User: The site on Saccharomyces acyl-CoA-binding protein 2 mixes exposed greasy side chains with acidic and basic ones. How can an antibody bury the grease without stranding the charges away from water?

The target is: MVSQLFEEKAKAVNELPTKPSTDELLELYGLYKQATVGDNDKEKPGIFNMKDRYKWEAWEDLKGKSQEDAEKEYIAYVDNLIAKYSS

The starting Fv is: VH: EVKLDETGGGLVQPGRPMKLSCVASGFPLDLLIINWVRQSPEKGLEWVAQIHNKQDNGETYYSDSVKGRFTISRDDSKSSVYLQMNNLRVEDMGIYYCTGLIYYLIYWGQGTSVTVSS VL: DVVMTQTPLSLPVSLGDQASISCRSSQSLLYRLALRNLRWYLQKPGQSPKVLIYKATNRASGVPDRFSGSGSGTDFTLKISRVEAEDLGVYFCSQYYDNKWTFGGGTKLEIK

Co-folded model of the target and the binder:
């Protein structure tokens, strides 16, 4: 179960005035899924669904990381992105 | 197997335009992200432009050195990507490669030579 | 923008030697972002580049296991455990960040 701080950071990053890059969005997605669900339990999507395949890989790369550590990383990463995009 | 064939290179005077073409075969073009990359002795490999597939609304990106002068476009019905190069400069000279990206795999064409000389 | 600096520029070897090529990025990216888009290529004379390593450590299909990639953050290494004649050519690294693709300057692997 993720913390209230995690949920606040998820909301804050969605309200950024500048859209993060594709790789930054994939990192956010992977950490979010690892924190909220844990290890990736979905089959790898096929090549005709490339967007889902990139997302799947971003989550799969975090396999073995505890939900608690993924939450801490997510929060820290969101803080970095807020700092990057708020100037 | 993905195959990319570049055409349209040649000799061009500074300030003049040139259009390069890249034809994809062996795989649907509309699943590929296409880049143009050029190579010269002075600068090595240099990324030029990118066009995304329809899944990403065909978004385009350009290196700062060509922005405003070059336009990348695609016609998926002809399995083709184009690079319109306007106001060519001597520093644009080199071999231009069409590259196709699917997932983490990158395919390179054989290149087409662009010579910019008065 | 990210600048990729390769060393050495030229690497003379004897067949059977181990070879090591370094690629350093000008910016520190988060470790997974740096890994995700770090690639190595080989360009043989008269040919276009061909990918050897993607995601910093994964060999592309058909690439022999004597090639290995490692590193994180700003520092990446390509190693060849036993150089063969077919390995000669120019090696490039590349990084992709913020919708821009950047290449290292190249390392020529040549017979000593």
């Amino acid at each position: 179960m993720v913390s209230q701080l995690f949920e606040e950071k998820a909301k804050a990053v969605n309200e950024l005035p500048t859209k993060p890059s594709t790789d930054e969005l994939l990192e956010l997605y992977g950490l979010y899924k690892q924190a909220t669900v844990g290890d990736n339990d979905k089959e790898k999507p096929g090549i005709f669904n490339m967007k889902d395949r990139y997302k799947w890989e971003a989550w799969e790369d975090l396999k073995g990381k505890s939900q608690e550590d993924a939450e801490k990383e997510y929060i820290a990463y969101v803080d970095n992105l807020i700092a990057k995009y708020s100037s | 197997e993905v195959k990319l064939d570049e055409t349209g290179g040649g000799l061009v005077q500074p300030g003049r335009p040139m259009k390069l073409s890249c034809v994809a075969s062996g795989f649907p073009l509309d699943l590929l992200i296409i880049n143009w990359v050029r190579q010269s002795p002075e600068k090595g490999l240099e990324w030029v432009a990118q066009i995304h597939n329809k899944q990403d609304n065909g978004e385009t990106y350009y290196s700062d050195s060509v922005k405003g002068r070059f336009t990348i476009s695609r016609d998926d019905s002809k399995s083709s990507v184009y690079l319109q190069m306007n106001n060519l400069r001597v520093e644009d000279m080199g071999i231009y490669y069409c590259t196709g990206l699917i997932y983490y795999l990158i395919y390179w064409g054989q290149g087409t030579s662009v010579t910019v000389s008065s | 923008d990210v600048v990729m600096t390769q060393t050495p520029l030229s690497l003379p070897v004897s067949l059977g030697d181990q070879a090591s090529i370094s690629c350093r990025s000008s910016q520190s990216l988060l470790y997974r972002l740096a890994l995700r888009n770090l690639r190595w290529y080989l360009q043989k004379p008269g040919q276009s580049p061909k990918v050897l390593i993607y995601k910093a450590t994964n060999r592309a299909s058909g690439v022999p296991d004597r090639f290995s990639g490692s590193g994180s953050g700003t520092d990446f290494t390509l190693k060849i455990s036993r150089v063969e004649a077919e390995d000669l050519g120019v090696y490039f690294c590349s990084q992709y960040y913020d919708n821009k693709w950047t290449f290292g300057g190249g390392t020529k692997l040549e017979i000593k």

Reply: We can compare mutations one candidate at a time, carrying them into the working design only when the candidate improves on it. All structures and outcomes here are computed, not measured. Numbering runs sequentially along each chain.

User: What does heavy-chain Y103->R with light-chain R32->H/Y96->V do?

Reply: Predicted affinity is lower. Originally, heavy-chain Y103 lies against target K44, M50, R53 and Y54, while light-chain R32 forms salt bridges with target E27 and E73. The candidate cannot be placed reliably, so its contacts are unknown.

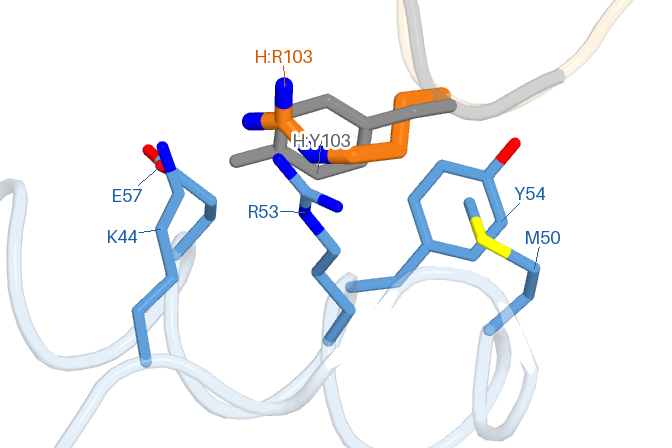
Heavy-chain Y103->R is overlaid on the earlier pose, with the old side chain gray, the new orange, and target residues including M50, R53 and Y54 blue. In every panel, a dashed line is a polar contact in that particular model; the discussion ignores those that don't recur across predictions.

User: And heavy-chain D56->F with light-chain L33->V/Y97->F?

Reply: This is predicted to improve binding and becomes the working design. Heavy-chain position 56 trades a salt bridge to target K51 for packing against M50, K51 and Y54. Light-chain V33 still meets target D23, while F97 loses hydrogen bonds to target E24 and K84. Burying nonpolar surface may outweigh those polar losses.

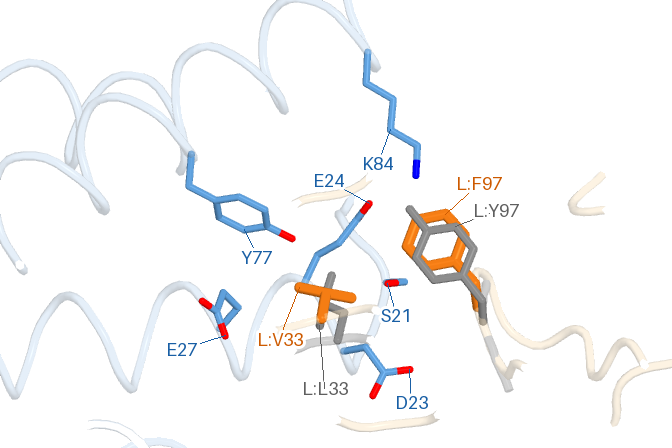
Light-chain L33->V/Y97->F appears with target D23, E24 and K84.

User: What about light-chain V33->L/Y96->F?

Reply: Predicted affinity is about the same, so neither mutation stays. Light-chain L33 leaves target D23 and only grazes E27 and Y77, while either ring at light-chain 96 scarcely reaches target D23.

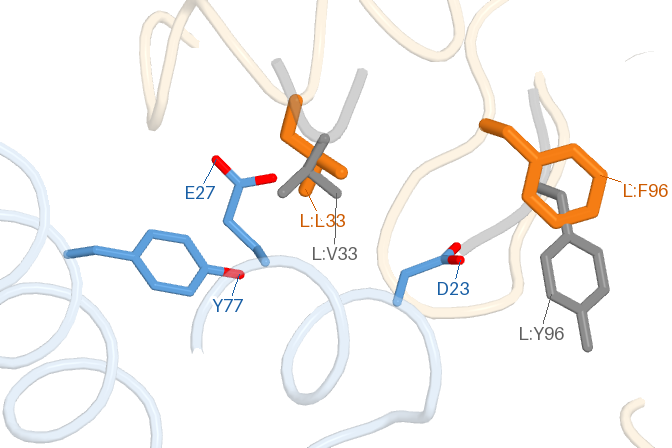
Light-chain V33->L/Y96->F is shown with target D23, E27 and Y77.

User: How does heavy-chain Q55->E with light-chain V33->L/D98->N fare?

Reply: Predicted binding hardly changes. Heavy-chain E55 loses hydrogen bonds to the target backbone but rests against target M50 and K51. Light-chain N98 gives up both attraction to target K84 and repulsion from E24, hydrogen-bonding to S21 and D23 instead. These trades may cancel.

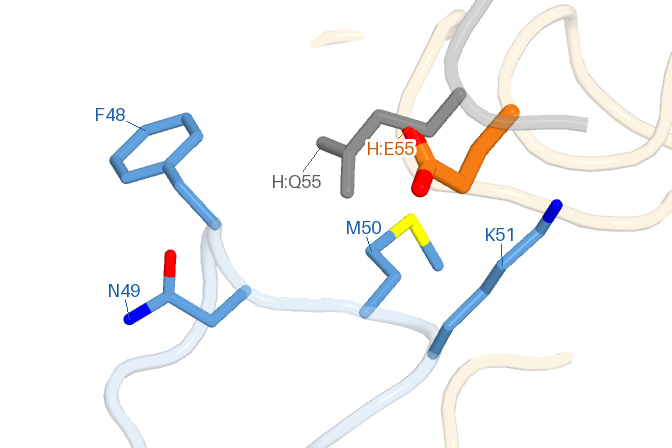
Heavy-chain Q55->E appears with target F48, M50 and K51.

User: And heavy-chain L31->I/F56->E/I102->M?

Reply: This candidate is predicted to bind more weakly. The replaced residues together cover target I47, F48, M50, K51 and Y54. Glutamate may suit that largely nonpolar surface poorly, but there is no dependable structure to check this against.

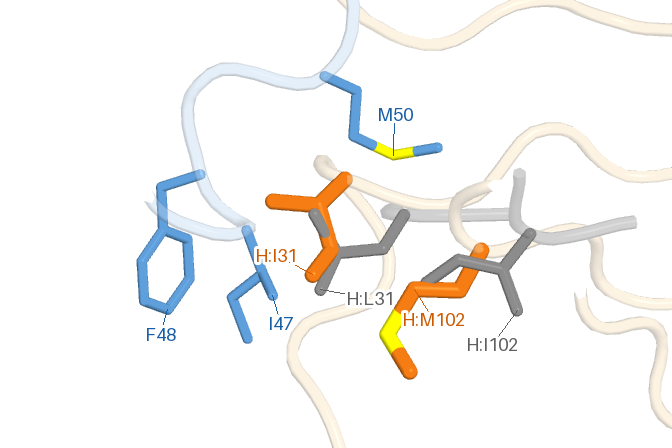
Heavy-chain L31->I/I102->M is drawn with target I47, F48 and M50.

User: What about heavy-chain Q55->E with light-chain R32->S?

Reply: Predicted affinity holds roughly level. Light-chain S32 loses the salt bridges to target E27 and E73, yet hydrogen-bonds to E27 and still touches L62. A small polar residue can apparently stand in here.

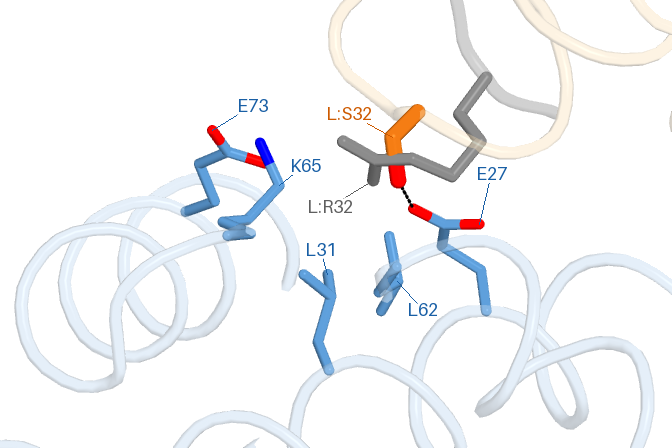
Light-chain R32->S is shown with target E27, L62 and E73.

User: What happens with heavy-chain L31->K/Y103->L?

Reply: Predicted affinity increases, and both mutations are kept. In CDR-H3, L103 loses tyrosine's hydrogen bond to target I47 but preserves the packing against I47, M50, R53 and Y54, so a ring seems unnecessary. Heavy-chain K31 keeps contact with target F48 but leaves M50, and heavy-chain Y104 gains a hydrogen bond to target E57. Neither mutation can be credited alone.

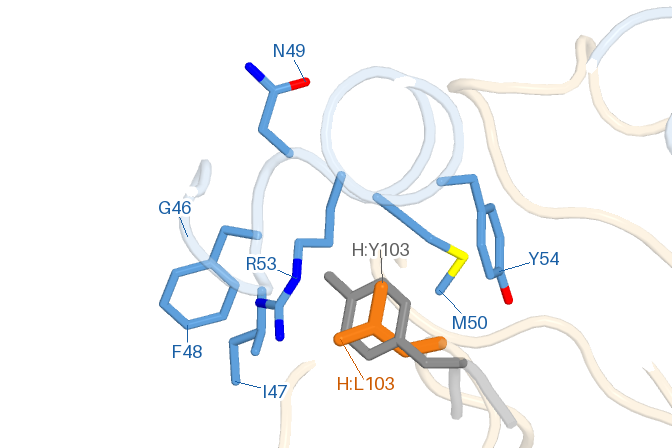
Heavy-chain Y103->L appears with target I47, M50, R53 and Y54.

User: And heavy-chain L103->I with light-chain N37->A?

Reply: The pair is predicted to impair binding. Heavy-chain I103, branching closer to its backbone, no longer reaches target I47. Light-chain A37 cannot make asparagine's hydrogen bond to target D23. Either loss could matter.

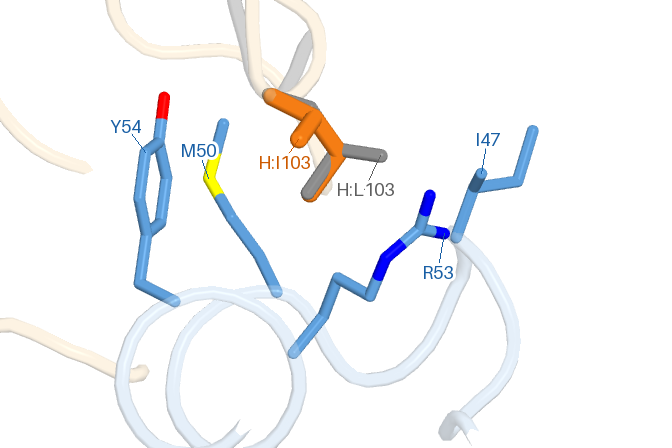
Heavy-chain L103->I is drawn with target I47, M50, R53 and Y54.

User: How about heavy-chain F56->I/L103->Y/Y104->S?

Reply: Predicted affinity decreases. Heavy-chain I56 retains only target Y54, and heavy-chain S104 loses its hold on target Y54 and E57. Heavy-chain Q55 also loses its bonds to the target backbone. Tyrosine's restored hydrogen bond to target I47 apparently cannot compensate.

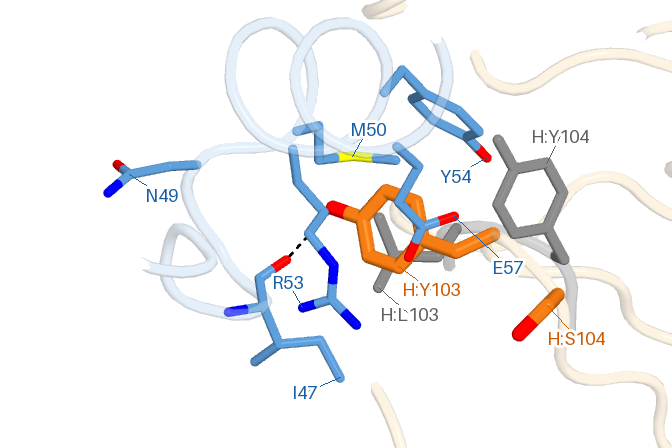
Heavy-chain L103->Y/Y104->S is shown with target I47, Y54 and E57.

User: What does heavy-chain K31->L/I102->V with light-chain R36->S do?

Reply: It is predicted to diminish binding. Heavy-chain L31 adds contact with target M50 and heavy-chain V102 with target I47, but light-chain S36 loses the salt bridge to target E27. Heavy-chain F56 and L103 also slip off target M50, so the cost may be spread across both chains.

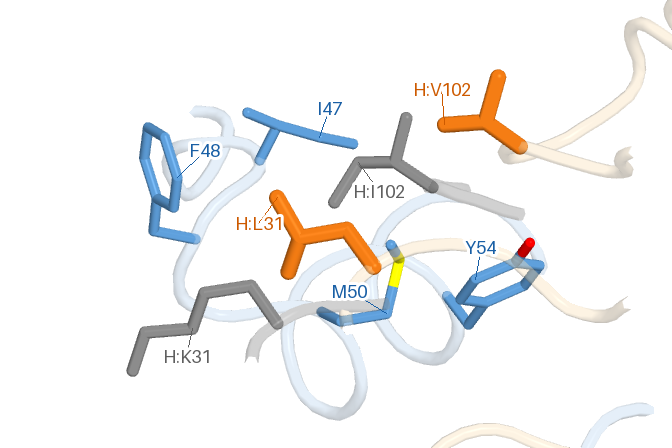
Heavy-chain K31->L/I102->V appears with target I47, F48 and M50.

User: And heavy-chain Q55->D/L101->E with light-chain F97->Y?

Reply: Predicted affinity is higher, making this the working design. Heavy-chain D55 keeps the hydrogen bond to the target backbone at M50 but loses those at F48 and K51. Heavy-chain E101 and light-chain Y97 only brush the target. These contacts explain little, though heavy-chain K31 now bonds to the backbone of target I47 and F48, which may help.

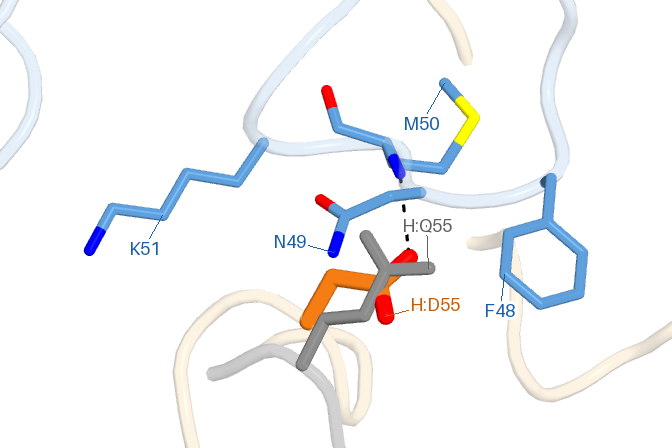
Heavy-chain Q55->D is drawn with target F48, N49, M50 and K51.

User: What about heavy-chain Y104->L with light-chain R32->Y/Y96->F?

Reply: Predicted affinity is far lower. Heavy-chain L104 loses target Y54, and light-chain Y32 loses the salt bridges to target E27 and E73 without the replacement hydrogen bonds serine makes. Since light-chain Y96->F is tolerated in an earlier candidate, the other two mutations are likelier causes.

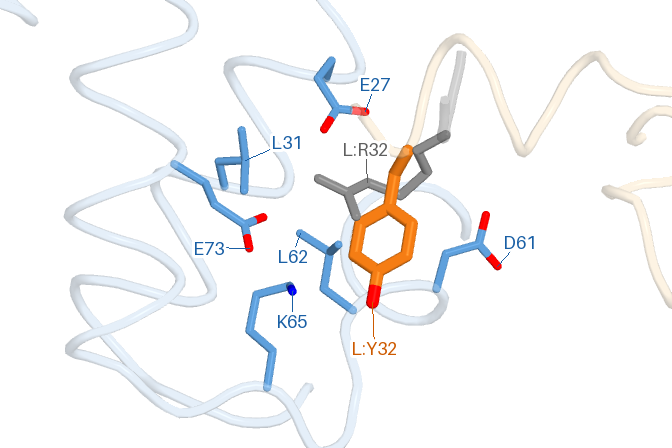
Light-chain R32->Y is shown with target E27, L62, K65 and E73.

User: How does heavy-chain F56->D with light-chain N37->Y fare?

Reply: It is predicted to bind more weakly. The heavy-chain ring covers target T22, K51 and Y54, whereas aspartate merely skims T22. Light-chain Y37 preserves the hydrogen bond to target D23, which points toward the missing ring as the problem.

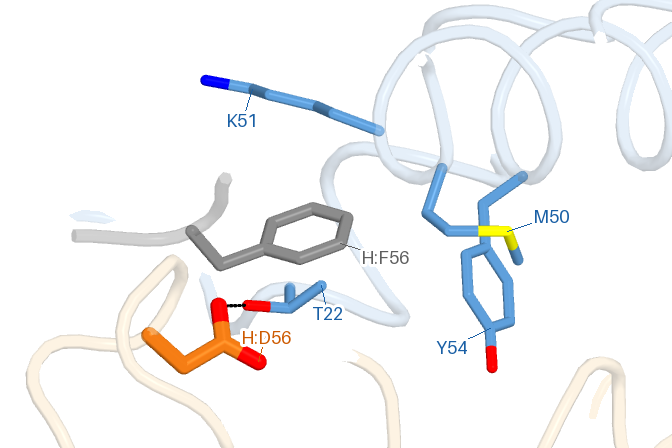
Heavy-chain F56->D appears with target T22, K51 and Y54.

User: And heavy-chain F56->L/L103->I?

Reply: These mutations are predicted to impair binding. Heavy-chain L56 touches target M50 and K51 but loses T22 and Y54. Heavy-chain I103 stays packed, yet its backbone no longer hydrogen-bonds to target Y54. Both positions remain hydrophobic, suggesting that shape matters too.

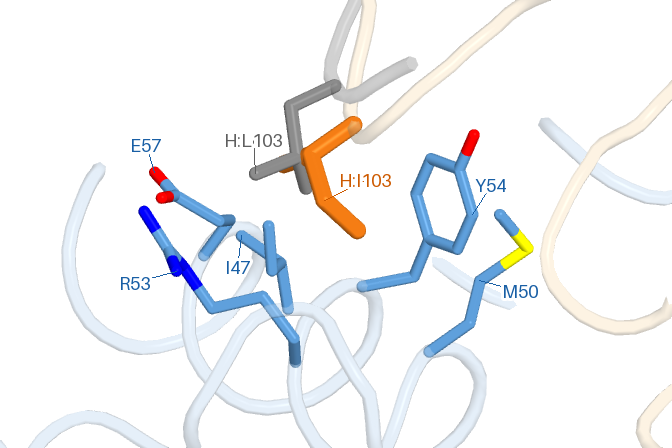
Heavy-chain L103->I is drawn with target M50, R53, Y54 and E57.

User: What happens with heavy-chain L29->F/K31->L/D55->E?

Reply: Predicted affinity decreases. Heavy-chain L31 lacks lysine's amino group and loses the hydrogen bonds to the backbone of target I47 and F48, a plausible cause. Heavy-chain E55 bonds to the target backbone at K51 instead of M50, while heavy-chain position 29 has no lasting contact either way.

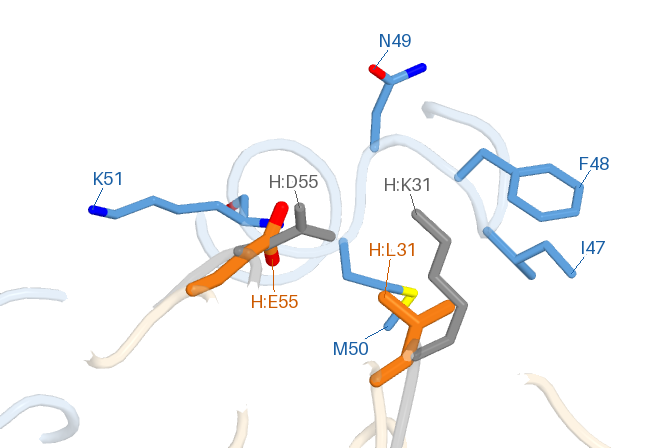
Heavy-chain K31->L/D55->E is shown with target I47, F48, M50 and K51.

User: How about heavy-chain N53->I with light-chain L30->V?

Reply: The pair is predicted to boost binding and joins the working design. In CDR-H2, I53 settles against target M50, which asparagine hardly reaches, and heavy-chain D55 gains a bond to the backbone of target K51. Light-chain position 30 makes no stable contact before or after, so the hydrophobic match with methionine is the likelier explanation.

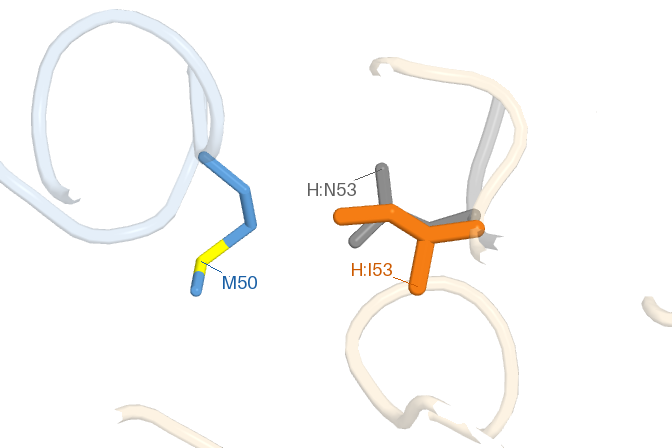
Heavy-chain N53->I appears with target M50.

User: And heavy-chain H52->N with light-chain A34->S/N37->R?

Reply: Predicted affinity is essentially unchanged, so the working design stands. Light-chain R37 replaces a hydrogen bond to target D23 with a salt bridge, perhaps gaining little because charges are costly to remove from water. Neither of the other new residues engages the target steadily.

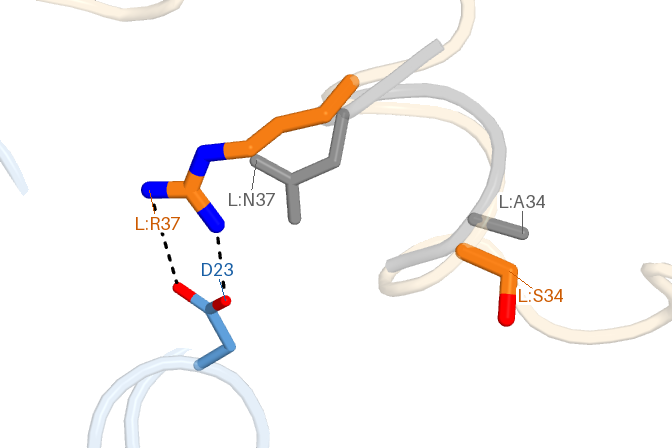
Light-chain A34->S/N37->R is drawn with target D23.

User: Which design is best overall, and what does this target want?

Reply: The best design is: VH: EVKLDETGGGLVQPGRPMKLSCVASGFPLDKLIINWVRQSPEKGLEWVAQIHIKDFNGETYYSDSVKGRFTISRDDSKSSVYLQMNNLRVEDMGIYYCTGEILYLIYWGQGTSVTVSS VL: DVVMTQTPLSLPVSLGDQASISCRSSQSLVYRVALRNLRWYLQKPGQSPKVLIYKATNRASGVPDRFSGSGSGTDFTLKISRVEAEDLGVYFCSQYYDNKWTFGGGTKLEIK

It carries heavy-chain L31->K/N53->I/Q55->D/D56->F/L101->E/Y103->L and light-chain L30->V/L33->V, and is predicted to bind far more tightly than the start.

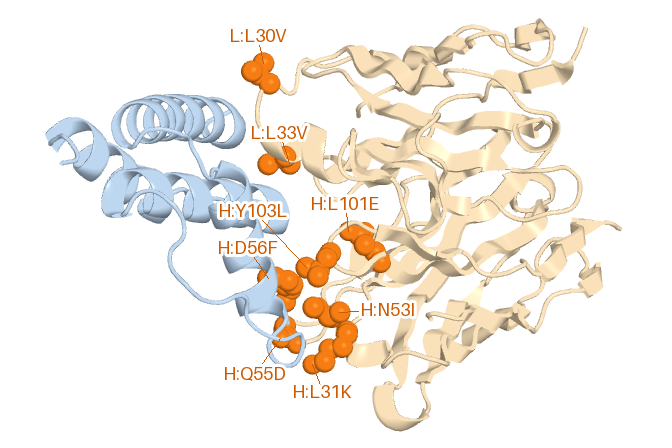
The final complex shows the target in pale blue and the binder in pale orange, with side chains that differ from the start as orange spheres.

The predictions favor a well-fitted hydrophobic cover around target M50 and Y54, supplied by heavy-chain isoleucines at 53 and 102, leucine at 103, and aromatic rings at 56 and 104. Beside it, they favor heavy-chain K31 and D55, whose side chains hydrogen-bond to the target backbone between I47 and K51.

Facing target D23, E27, D61 and E73, they favor basic or hydrogen-bonding light-chain residues: R32, R36, N37 and K55. Serine at light-chain 32 and arginine at 37 appear tolerated, each keeping an acidic partner.

The predictions disfavor candidates that remove the ring at heavy-chain 56 or 104, replace heavy-chain K31 or L103, or strip polar contacts from light-chain 32, 36 or 37. Because the mutations come in groups, each preference at a single position remains an inference.